A tryptophan on a helix of the target, a DUF86 domain-containing protein, marks the site addressed here. Beside it lie aliphatic side chains, helical aspartates and a short polar strand. The binder is an antibody Fv with VH and VL chains.

Target sequence: MKKSPKNDPDQLGHILAAAQETQRFLYNHTRQEFDDDRILQLAVEKLAQNIGEAANQLTDQFKSEHEHIPWTKIIGIRHRLVHDFTAVDLDVVWDTVIVEIPDRIAKLQRIPEDN

Starting design: VH: QVQLVQSGAEVKKPGSSVKVSCKASGGTLRVYTISWVRQAPGQGLEWMGWIFRAFDQTNYAQKFQGRVIITADESSNTAYMELNSLKSEDTAVYYCAKDIDYRVNGNEIIFAIAFDIWGQGTMVTVSS VL: DIVLTQTPLSLPVSLGDQASISCRSSQSLLNRYGNTNLHWYLQKPGQSPKLLIYKVSNRQSGVPDRFSGSGSGTDFTLKISRVEAEDLGVYFCSQLDDDNTVTFGAGTKLELK

The two are predicted to dock like this:
């Protein structure tokens, strides 16, 4: 899909929705419960990848207008989670979803709506 | 499997400082709570403090507040404990240890601090 | 500030005996989340401590089922149903308080008669 400024609001909406769903899935979970739940692992891995994909579809203009958001790190989520085709590192997934994603939500929620 | 490997034994003079390292393998230290626990010869276990590097949190035992500094370096996957103003009473084996689990509840982290993985220990001898 | 008092300090046994070790806290360990963070370790000579039981009664992976933990409030017990040679060593309890600080009991040495 080509990048277009008029698609930026939709991509931001997808990022926020997936990030919030990730937080909802992990609410009141321990690290051990996450390690023992393969379905939960796959669900949050896919949500995290979708966040990176949606961020990758944002225009450079949009990203330059919001430089306080670490777009390179957000886009890199999908590469960190799928780069090794043989195994997924659960420490990386966990760090992404408990540290990186909540921080990104707080920053993204400060962007003014333009709908 | 997570493993913790510590730096070698040290002999120190009173008044000096020591910095013990704890390198993690088989896991990313950043998302674990790492504690330092010491044991003087013939004595029990004494907790010194912990670090949770992912959230930049540290907590120190009152006895060591102001003398101990616990840090972690993400790039080397290594935690450090520095103990300053050494006395002979600080002669002990120093262990690093990993917490077994923690719970995430919104913005709150709920700890257990049960040490499921321990380093091999580092003997620090303080003598003149 | 929470003091853990272990009894006895030395527990002589014969192999095959049942053993019971007590840990008493200076105040209730039931925290504000409804959890009790009371844990048990075994340390053999020249070795690092090894986790046996966490949160009062949960056996760590690889720990035989002859080990059990129980208790609530201020009084906790570690039991070994049939002592084996590899069980000899020093047992410590530990706790986490609401300020996220840790203390240990003084230890109980399990040794042959």
């Amino acid at each position: 899909m080509k990048k277009s400024p008029k698609n930026d609001p939709d991509q931001l909406g997808h990022i926020l929705a997936a990030a919030q769903e990730t937080q909802r899935f992990l609410y009141n979970h321990t690290r051990q419960e996450f390690d023992d739940d393969r379905i939960l692992q796959l669900a949050v891995e896919k949500l995290a990848q979708n966040i990176g994909e949606a961020a990758n579809q944002l225009t450079d203009q949009f990203k330059s207008e919001h430089e306080h958001i670490p777009w390179t790190k957000i886009i890199g989520i999908r590469h960190r989670l799928v780069h090794d085709f043989t195994a997924v590192d659960l420490d990386v997934v966990w760090d992404t979803v408990i540290v990186e994603i909540p921080d990104r939500i707080a920053k993204l929620q400060r962007i003014p709506e333009d709908n | 499997q997570v493993q913790l490997v510590q730096s070698g034994a040290e002999v120190k003079k009173p008044g000096s400082s020591v910095k013990v390292s704890c390198k993690a393998s088989g896991g990313t230290l950043r998302v674990y709570t790492i504690s330092w626990v010491r044991q003087a010869p013939g004595q029990g276990l004494e907790w010194m403090g912990w670090i949770f590097r992912a959230f930049d949190q540290t907590n120190y035992a009152q006895k060591f507040q102001g003398r101990v500094i616990i840090t972690a370096d993400e790039s080397s996957n290594t935690a450090y404990m520095e103990l300053n103003s050494l006395k002979s009473e600080d002669t002990a084996v120093y262990y690093c240890a990993k917490d077994i689990d923690y719970r995430v509840n919104g913005n709150e982290i709920i700890f257990a601090i049960a040490f499921d993985i321990w380093g091999q220990g580092t003997m620090v001898t303080v003598s003149s | 500030d929470i003091v853990l008092t272990q009894t006895p300090l030395s527990l002589p046994v014969s192999l095959g005996d049942q053993a019971s070790i007590s840990c008493r806290s200076s105040q209730s360990l039931l925290n504000r989340y409804g959890n009790t963070n009371l844990h048990w370790y075994l340390q053999k000579p020249g070795q690092s401590p090894k986790l046996l039981i966490y949160k009062v009664s949960n056996r760590q992976s690889g720990v035989p089922d002859r080990f059990s933990g129980s208790g609530s409030g201020t009084d906790f017990t570690l039991k070994i149903s049939r002592v084996e040679a590899e069980d000899l060593g020093v047992y410590f309890c530990s706790q986490l308080d609401d300020d996220n600080t840790v203390t240990f009991g003084a230890g109980t040495k399990l040794e042959l008669k």

All structures and outcomes are computed, not measured, with each effect coming from a comparison of predicted interfaces. Residues are numbered sequentially along each chain, not by an antibody scheme. Every mutation is in VH, and each design is built on the current lead, initially the starting design.

## Design 1

Problem: VH V31 in CDR-H1 rests against target D91 and D95. VH Y102 in CDR-H3 touches target W94 and I98, hydrogen-bonding to W94 and the R31 backbone. How does V31->P + Y102->F fare?

Solution: It ranks far lower, and no reliable complex is predicted. Proline may distort the loop, and phenylalanine lacks the hydrogen-bonding hydroxyl, but their effects cannot be separated.

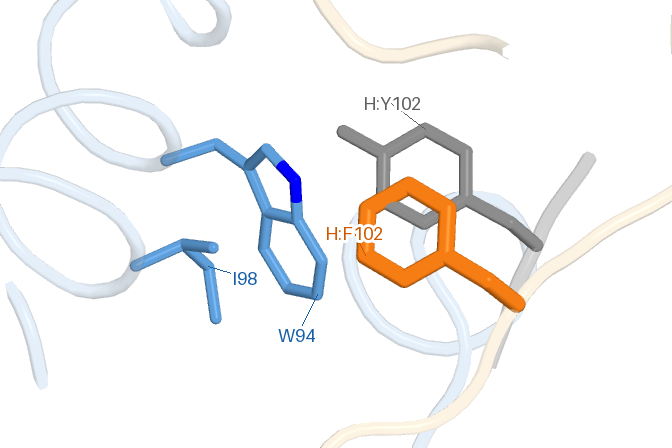
VH Y102->F beside target W94 and I98, with the old side chain gray, the new one orange and target residues blue. These views use one predicted model apiece and draw its polar contacts as dashes; the text goes by what most predictions agree on, which may be fewer bonds.

## Design 2

Problem: In CDR-H3, VH R103 forms a salt bridge with target E33 and contacts N28 and T30. VH V104 pairs its backbone with target N28 and H29 while touching W94 and I98. What follows from R103->L + V104->A?

Solution: Predicted binding is much weaker, and the antibody's placement is uncertain. Losing the charge, shrinking the hydrophobic side chain, or both may loosen the loop from the target strand.

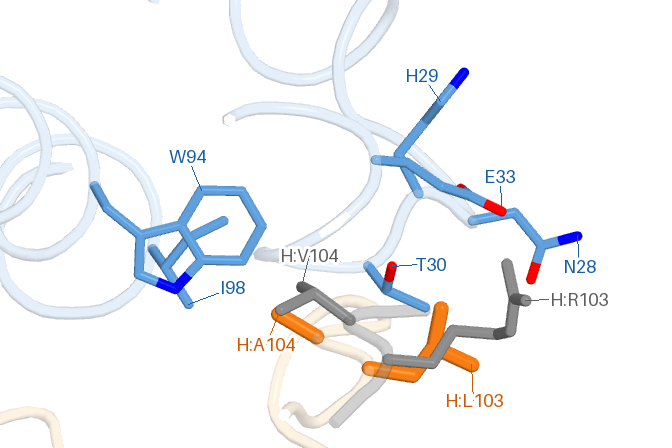
VH R103->L + V104->A with target N28, H29, T30, E33, W94 and I98.

## Design 3

Problem: VH T28 in CDR-H1 lies against target D91 and bonds to it through its backbone. VH V104 sits between the target strand and W94. Does T28->R + V104->L help?

Solution: The design ranks lower, with no dependable structure to inspect. Leucine may fit less well than valine, whose branching favors an extended backbone, though the arginine could also be responsible.

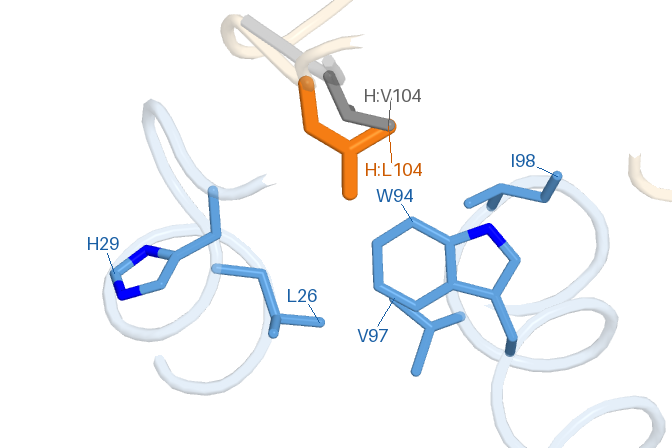
VH V104->L among target L26, H29, W94, V97 and I98.

## Design 4

Problem: VH R103 reaches target E33, touches T30 and hydrogen-bonds to the N28 backbone. What does R103->N do alone?

Solution: Predicted binding weakens. The asparagine keeps only the contact with target T30, and neighboring VH V104 loses its backbone bonds to target N28 and H29 and its contact with W94. The long, positive arginine apparently helps hold this whole stretch in register.

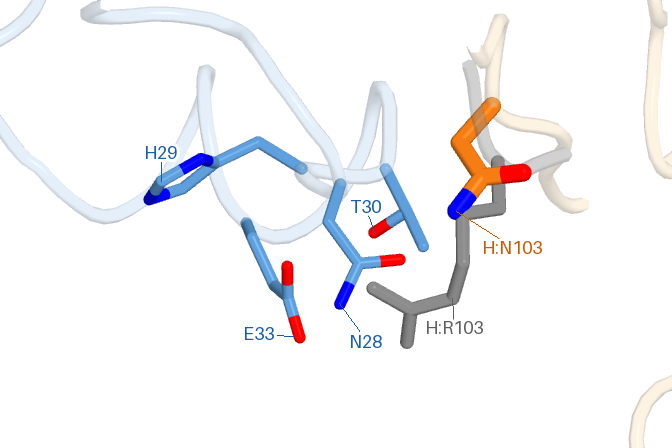
VH R103->N near target N28, H29, T30 and E33.

## Design 5

Problem: VH G27 in CDR-H1 only grazes target D91, while VH N105 in CDR-H3 leans on target Y27 and hydrogen-bonds to it. Where does G27->L + N105->D rank?

Solution: It ranks below the current lead, and its contacts cannot be trusted. Aspartate gives up the amide's hydrogen-bond donor and adds charge near an acidic surface, a possible cost that cannot be separated from the leucine's effect.

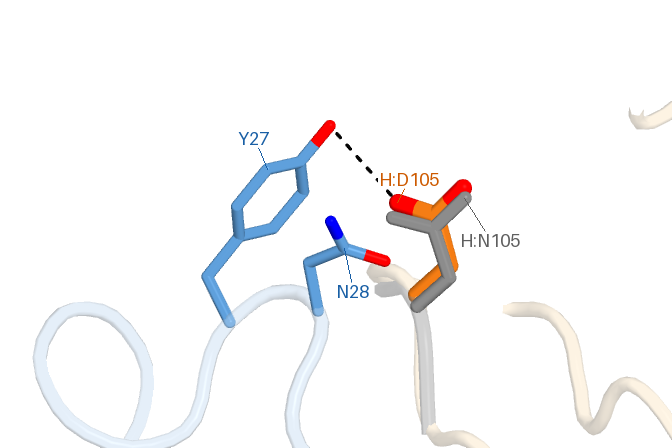
VH N105->D beside target Y27 and N28.

## Design 6

Problem: VH D101 in CDR-H3 hydrogen-bonds to target T30 and the backbone of R31 and Q32, where a helix begins. What is the effect of D101->G?

Solution: Predicted binding is far weaker, with no convincing bound arrangement. A carboxylate suits the exposed backbone NH groups at the start of a helix. Glycine leaves no side chain to cover this spot and probably makes the loop more flexible too.

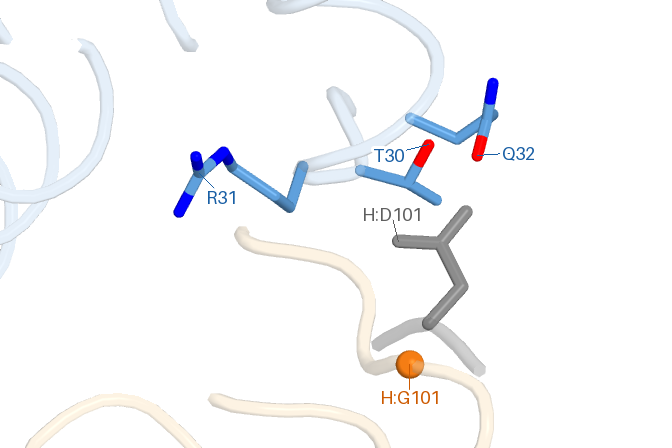
VH D101->G with target T30, R31 and Q32.

## Design 7

Problem: VH G27 skims target D91, and VH D101 caps the helix following target T30. How does G27->H + D101->Q compare?

Solution: It ranks about level, so the current lead stays. VH H27 touches and hydrogen-bonds to target D91, while VH Q101 rests on target T30 without the capping bonds. VH V31 and Y32 lose contacts with target D91, and VH Y102 loses its backbone bond to target R31. Gains may offset losses, or glutamine may simply be tolerated.

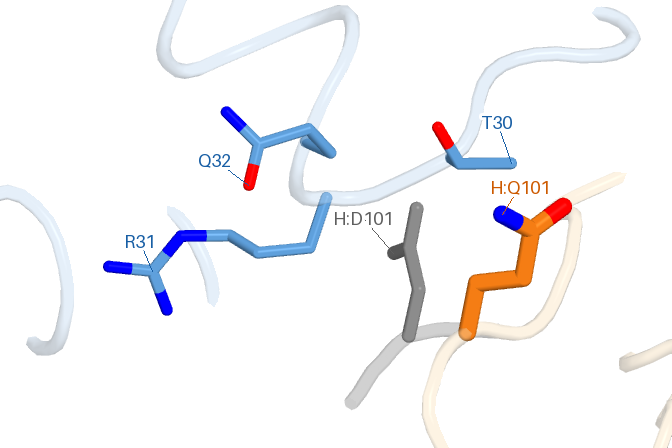
VH D101->Q with target T30, R31 and Q32.

## Design 8

Problem: VH Y32 in CDR-H1 hydrogen-bonds to target D91, as VH Y102 does to target W94. What happens with Y32->H + Y102->F?

Solution: The design ranks much lower and has no well-defined docking. Both positions stay aromatic, which suggests that a ring alone is insufficient for at least one of them.

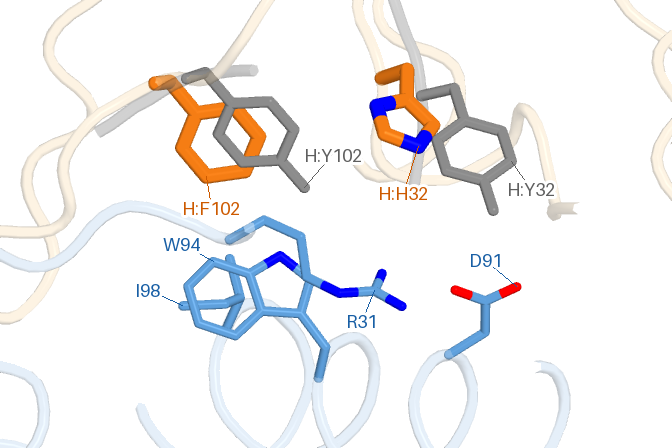
VH Y32->H + Y102->F among target R31, D91, W94 and I98.

## Design 9

Problem: VH I100 in CDR-H3 makes no lasting contact with the target. Does I100->Y matter?

Solution: Predicted binding is stronger, and this design becomes the current lead. The tyrosine makes no consistent target contact either, so contacts do not explain the gain. It may support the loop's shape from within the antibody.

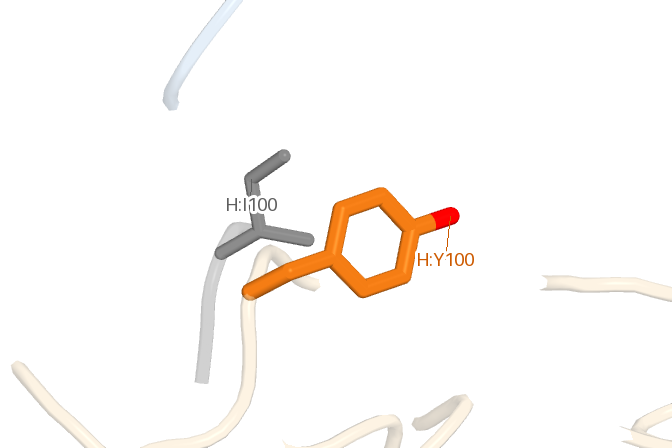
VH I100->Y, with no target residue near enough to draw.

## Design 10

Problem: VH F55 in CDR-H2 lies on target I98 and V99, and VH N105 hydrogen-bonds to target Y27. What comes of F55->W + N105->T?

Solution: It ranks lower. VH W55 trades hydrophobic packing for a bond to the target I98 backbone, and VH T105 touches target Y27 and N28 without a hydrogen bond. VH V104 also leaves target I98. The larger ring may shift the fit, or threonine may lack the amide's reach.

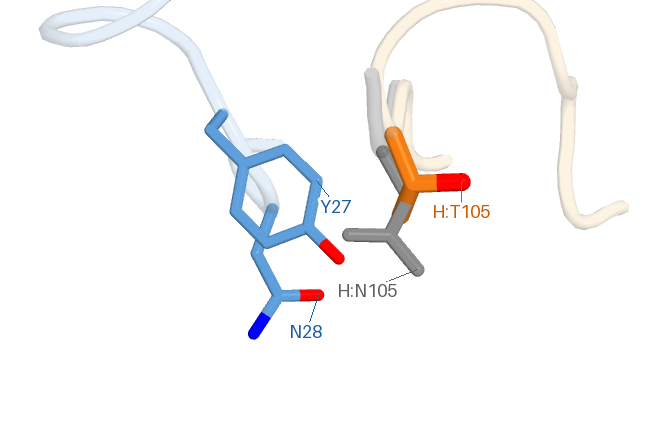
VH N105->T beside target Y27 and N28.

## Design 11

Problem: VH Y102 contacts target R31, W94 and I98, while VH N107, further along CDR-H3, just brushes target Q23. How does Y102->F + N107->Y perform?

Solution: Predicted binding is much weaker, and no credible complex emerges. Every design containing Y102->F has fallen sharply despite different partners. This points to the hydroxyl and its likely bond to target W94, although the mutation is never isolated.

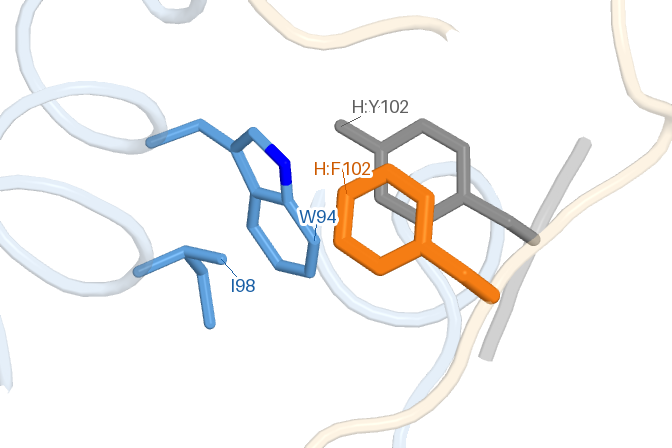
VH Y102->F against target W94 and I98.

## Design 12

Problem: VH V31 touches target D91 and D95, whereas VH A112 in CDR-H3 has no regular target partner. What does V31->I + A112->I bring?

Solution: It ranks higher, and both mutations join the current lead. VH I31 keeps the old contacts and reaches target W94, while VH I112 stays off the interface. Target R31 gains contact with VH D101 but loses its backbone bond to VH Y102. Fuller packing against the helix is a plausible cause, though an indirect effect of VH I112 remains possible.

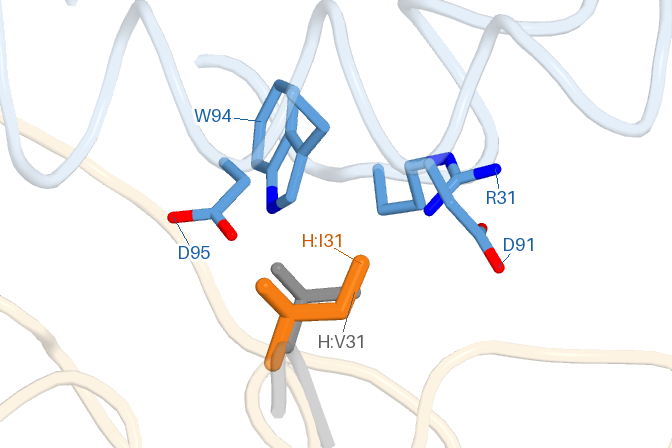
VH V31->I with target R31, D91, W94 and D95.

## Design 13

Problem: VH G27 is marginally in touch with target D91, and VH F55 covers target I98 and V99. What is the result of G27->Y + F55->I?

Solution: Predicted binding strengthens, and both mutations are carried forward. VH Y27 still only grazes target D91, and VH I55 has no persistent contact. However, VH I31 shifts from target W94 to I98, and VH Y102 regains its backbone bond to target R31. The benefit seems indirect, perhaps a resettling of the loops, and belongs to neither mutation with certainty.

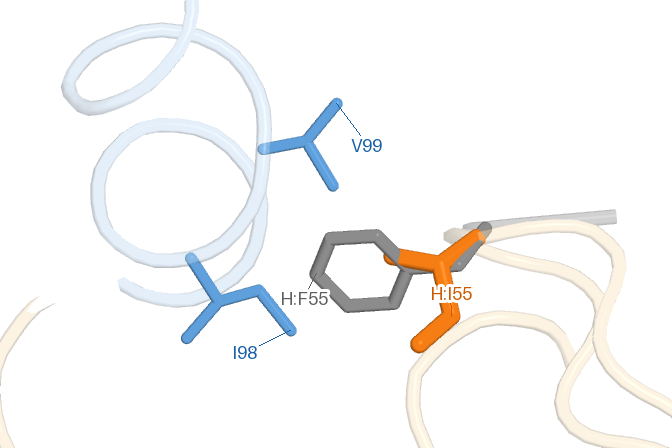
VH F55->I near target I98 and V99.

## Design 14

Problem: VH I31 now sits against target D91, D95 and I98. How does I31->K fare beside these aspartates?

Solution: It ranks lower. The lysine forms a salt bridge with target D35 instead and comes close to the positive target R31, while VH T28 loses its backbone bond to target D91. Charge repulsion and lost helix packing probably outweigh the new pairing.

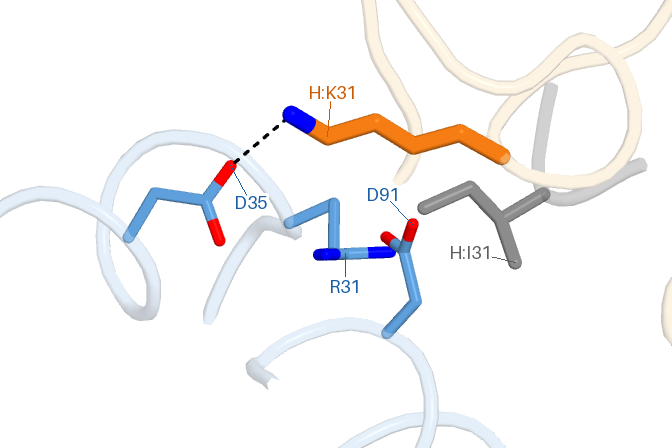
VH I31->K with target R31, D35 and D91, the old binder laid onto the new pose.

## Design 15

Problem: VH I31 meets target D91, D95 and I98, and VH Y102 bonds to target W94 and the R31 backbone. Where does I31->H + Y102->V land?

Solution: Far below the current lead, with no trustworthy binding geometry. Valine removes both the ring and the hydroxyl facing target W94, and the more polar histidine may pack less well than isoleucine. Either could contribute.

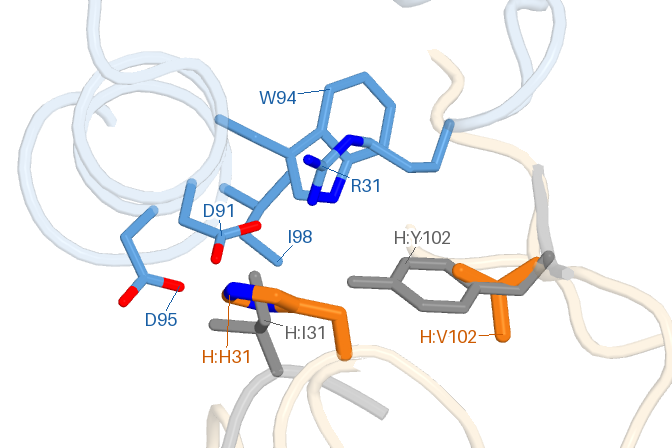
VH I31->H + Y102->V among target R31, D91, W94, D95 and I98.

## Design 16

Problem: VH D101 bonds to target T30, R31 and Q32. VH N105 now touches target Y27 and N28, bonding to the latter's backbone. What does D101->H + N105->Y do?

Solution: Predicted binding is far weaker, and the complex is too uncertain to read. Rings replace small polar groups at both positions, so crowding and lost hydrogen bonds are reasonable suspects.

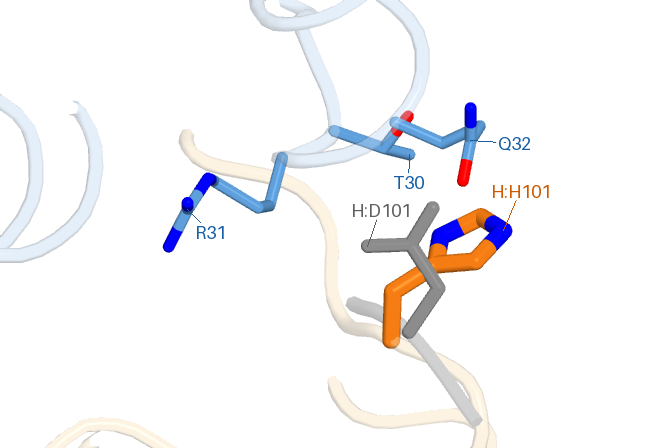
VH D101->H with target T30, R31 and Q32.

## Design 17

Problem: VH T28 now hydrogen-bonds to target D91 through both backbone and side chain, and VH N107 bonds to target Q23. How does T28->H + N107->W rank?

Solution: Much lower. VH H28 keeps the backbone bond but loses the side-chain one, and VH W107 spreads over target Q23, P102 and I105 without hydrogen-bonding. VH I31 leaves target I98, and VH N105 switches its bond from target N28 to Y27. The added surface apparently fails to repay these changes.

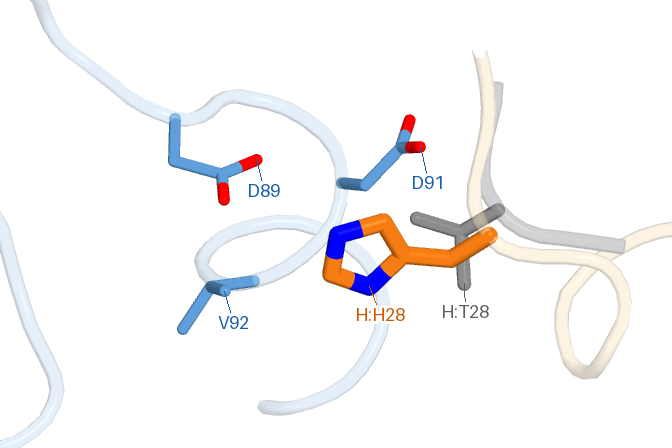
VH T28->H beside target D89, D91 and V92.

## What the target wants

Design 13 is the best overall, carrying VH G27->Y + V31->I + F55->I + I100->Y + A112->I. It ranks far higher than the start, and its interface is predicted with moderate confidence.

Final design: VH: QVQLVQSGAEVKKPGSSVKVSCKASGYTLRIYTISWVRQAPGQGLEWMGWIFRAIDQTNYAQKFQGRVIITADESSNTAYMELNSLKSEDTAVYYCAKDYDYRVNGNEIIFIIAFDIWGQGTMVTVSS VL: DIVLTQTPLSLPVSLGDQASISCRSSQSLLNRYGNTNLHWYLQKPGQSPKLLIYKVSNRQSGVPDRFSGSGSGTDFTLKISRVEAEDLGVYFCSQLDDDNTVTFGAGTKLELK

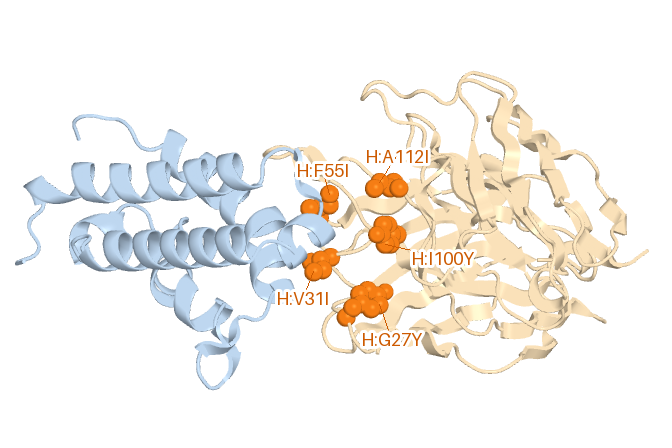
The whole final complex, with the target pale blue, the binder pale orange and side chains that differ from the start as orange spheres.

The predictions favor an interface carried by VH, with CDR-H3 paired along the target strand at N28 to T30. They favor a long, positive VH R103 reaching target E33, and a compact, branched VH V104 and hydroxyl-bearing VH Y102 against target W94. VH position 101 suits a polar side chain at the start of the helix: aspartate caps it, and glutamine may be tolerated. Small amides at VH N105 and N107 bond to target N28 and Q23.

In CDR-H1, the favored arrangement has VH T28 bonding to target D91, VH R30 pairing with target D95, and an aliphatic residue at VH position 31 lying along the helix. Room for change appears mostly at VH positions 27, 55, 100 and 112, which end up with little direct contact.

The predictions argue against glycine at VH 101, shortening VH R103 and lysine at VH 31. With less certainty, because the evidence comes from paired mutations, they also disfavor removing the VH Y102 hydroxyl, resizing VH V104 and replacing small hydrogen-bonding side chains with bulky rings.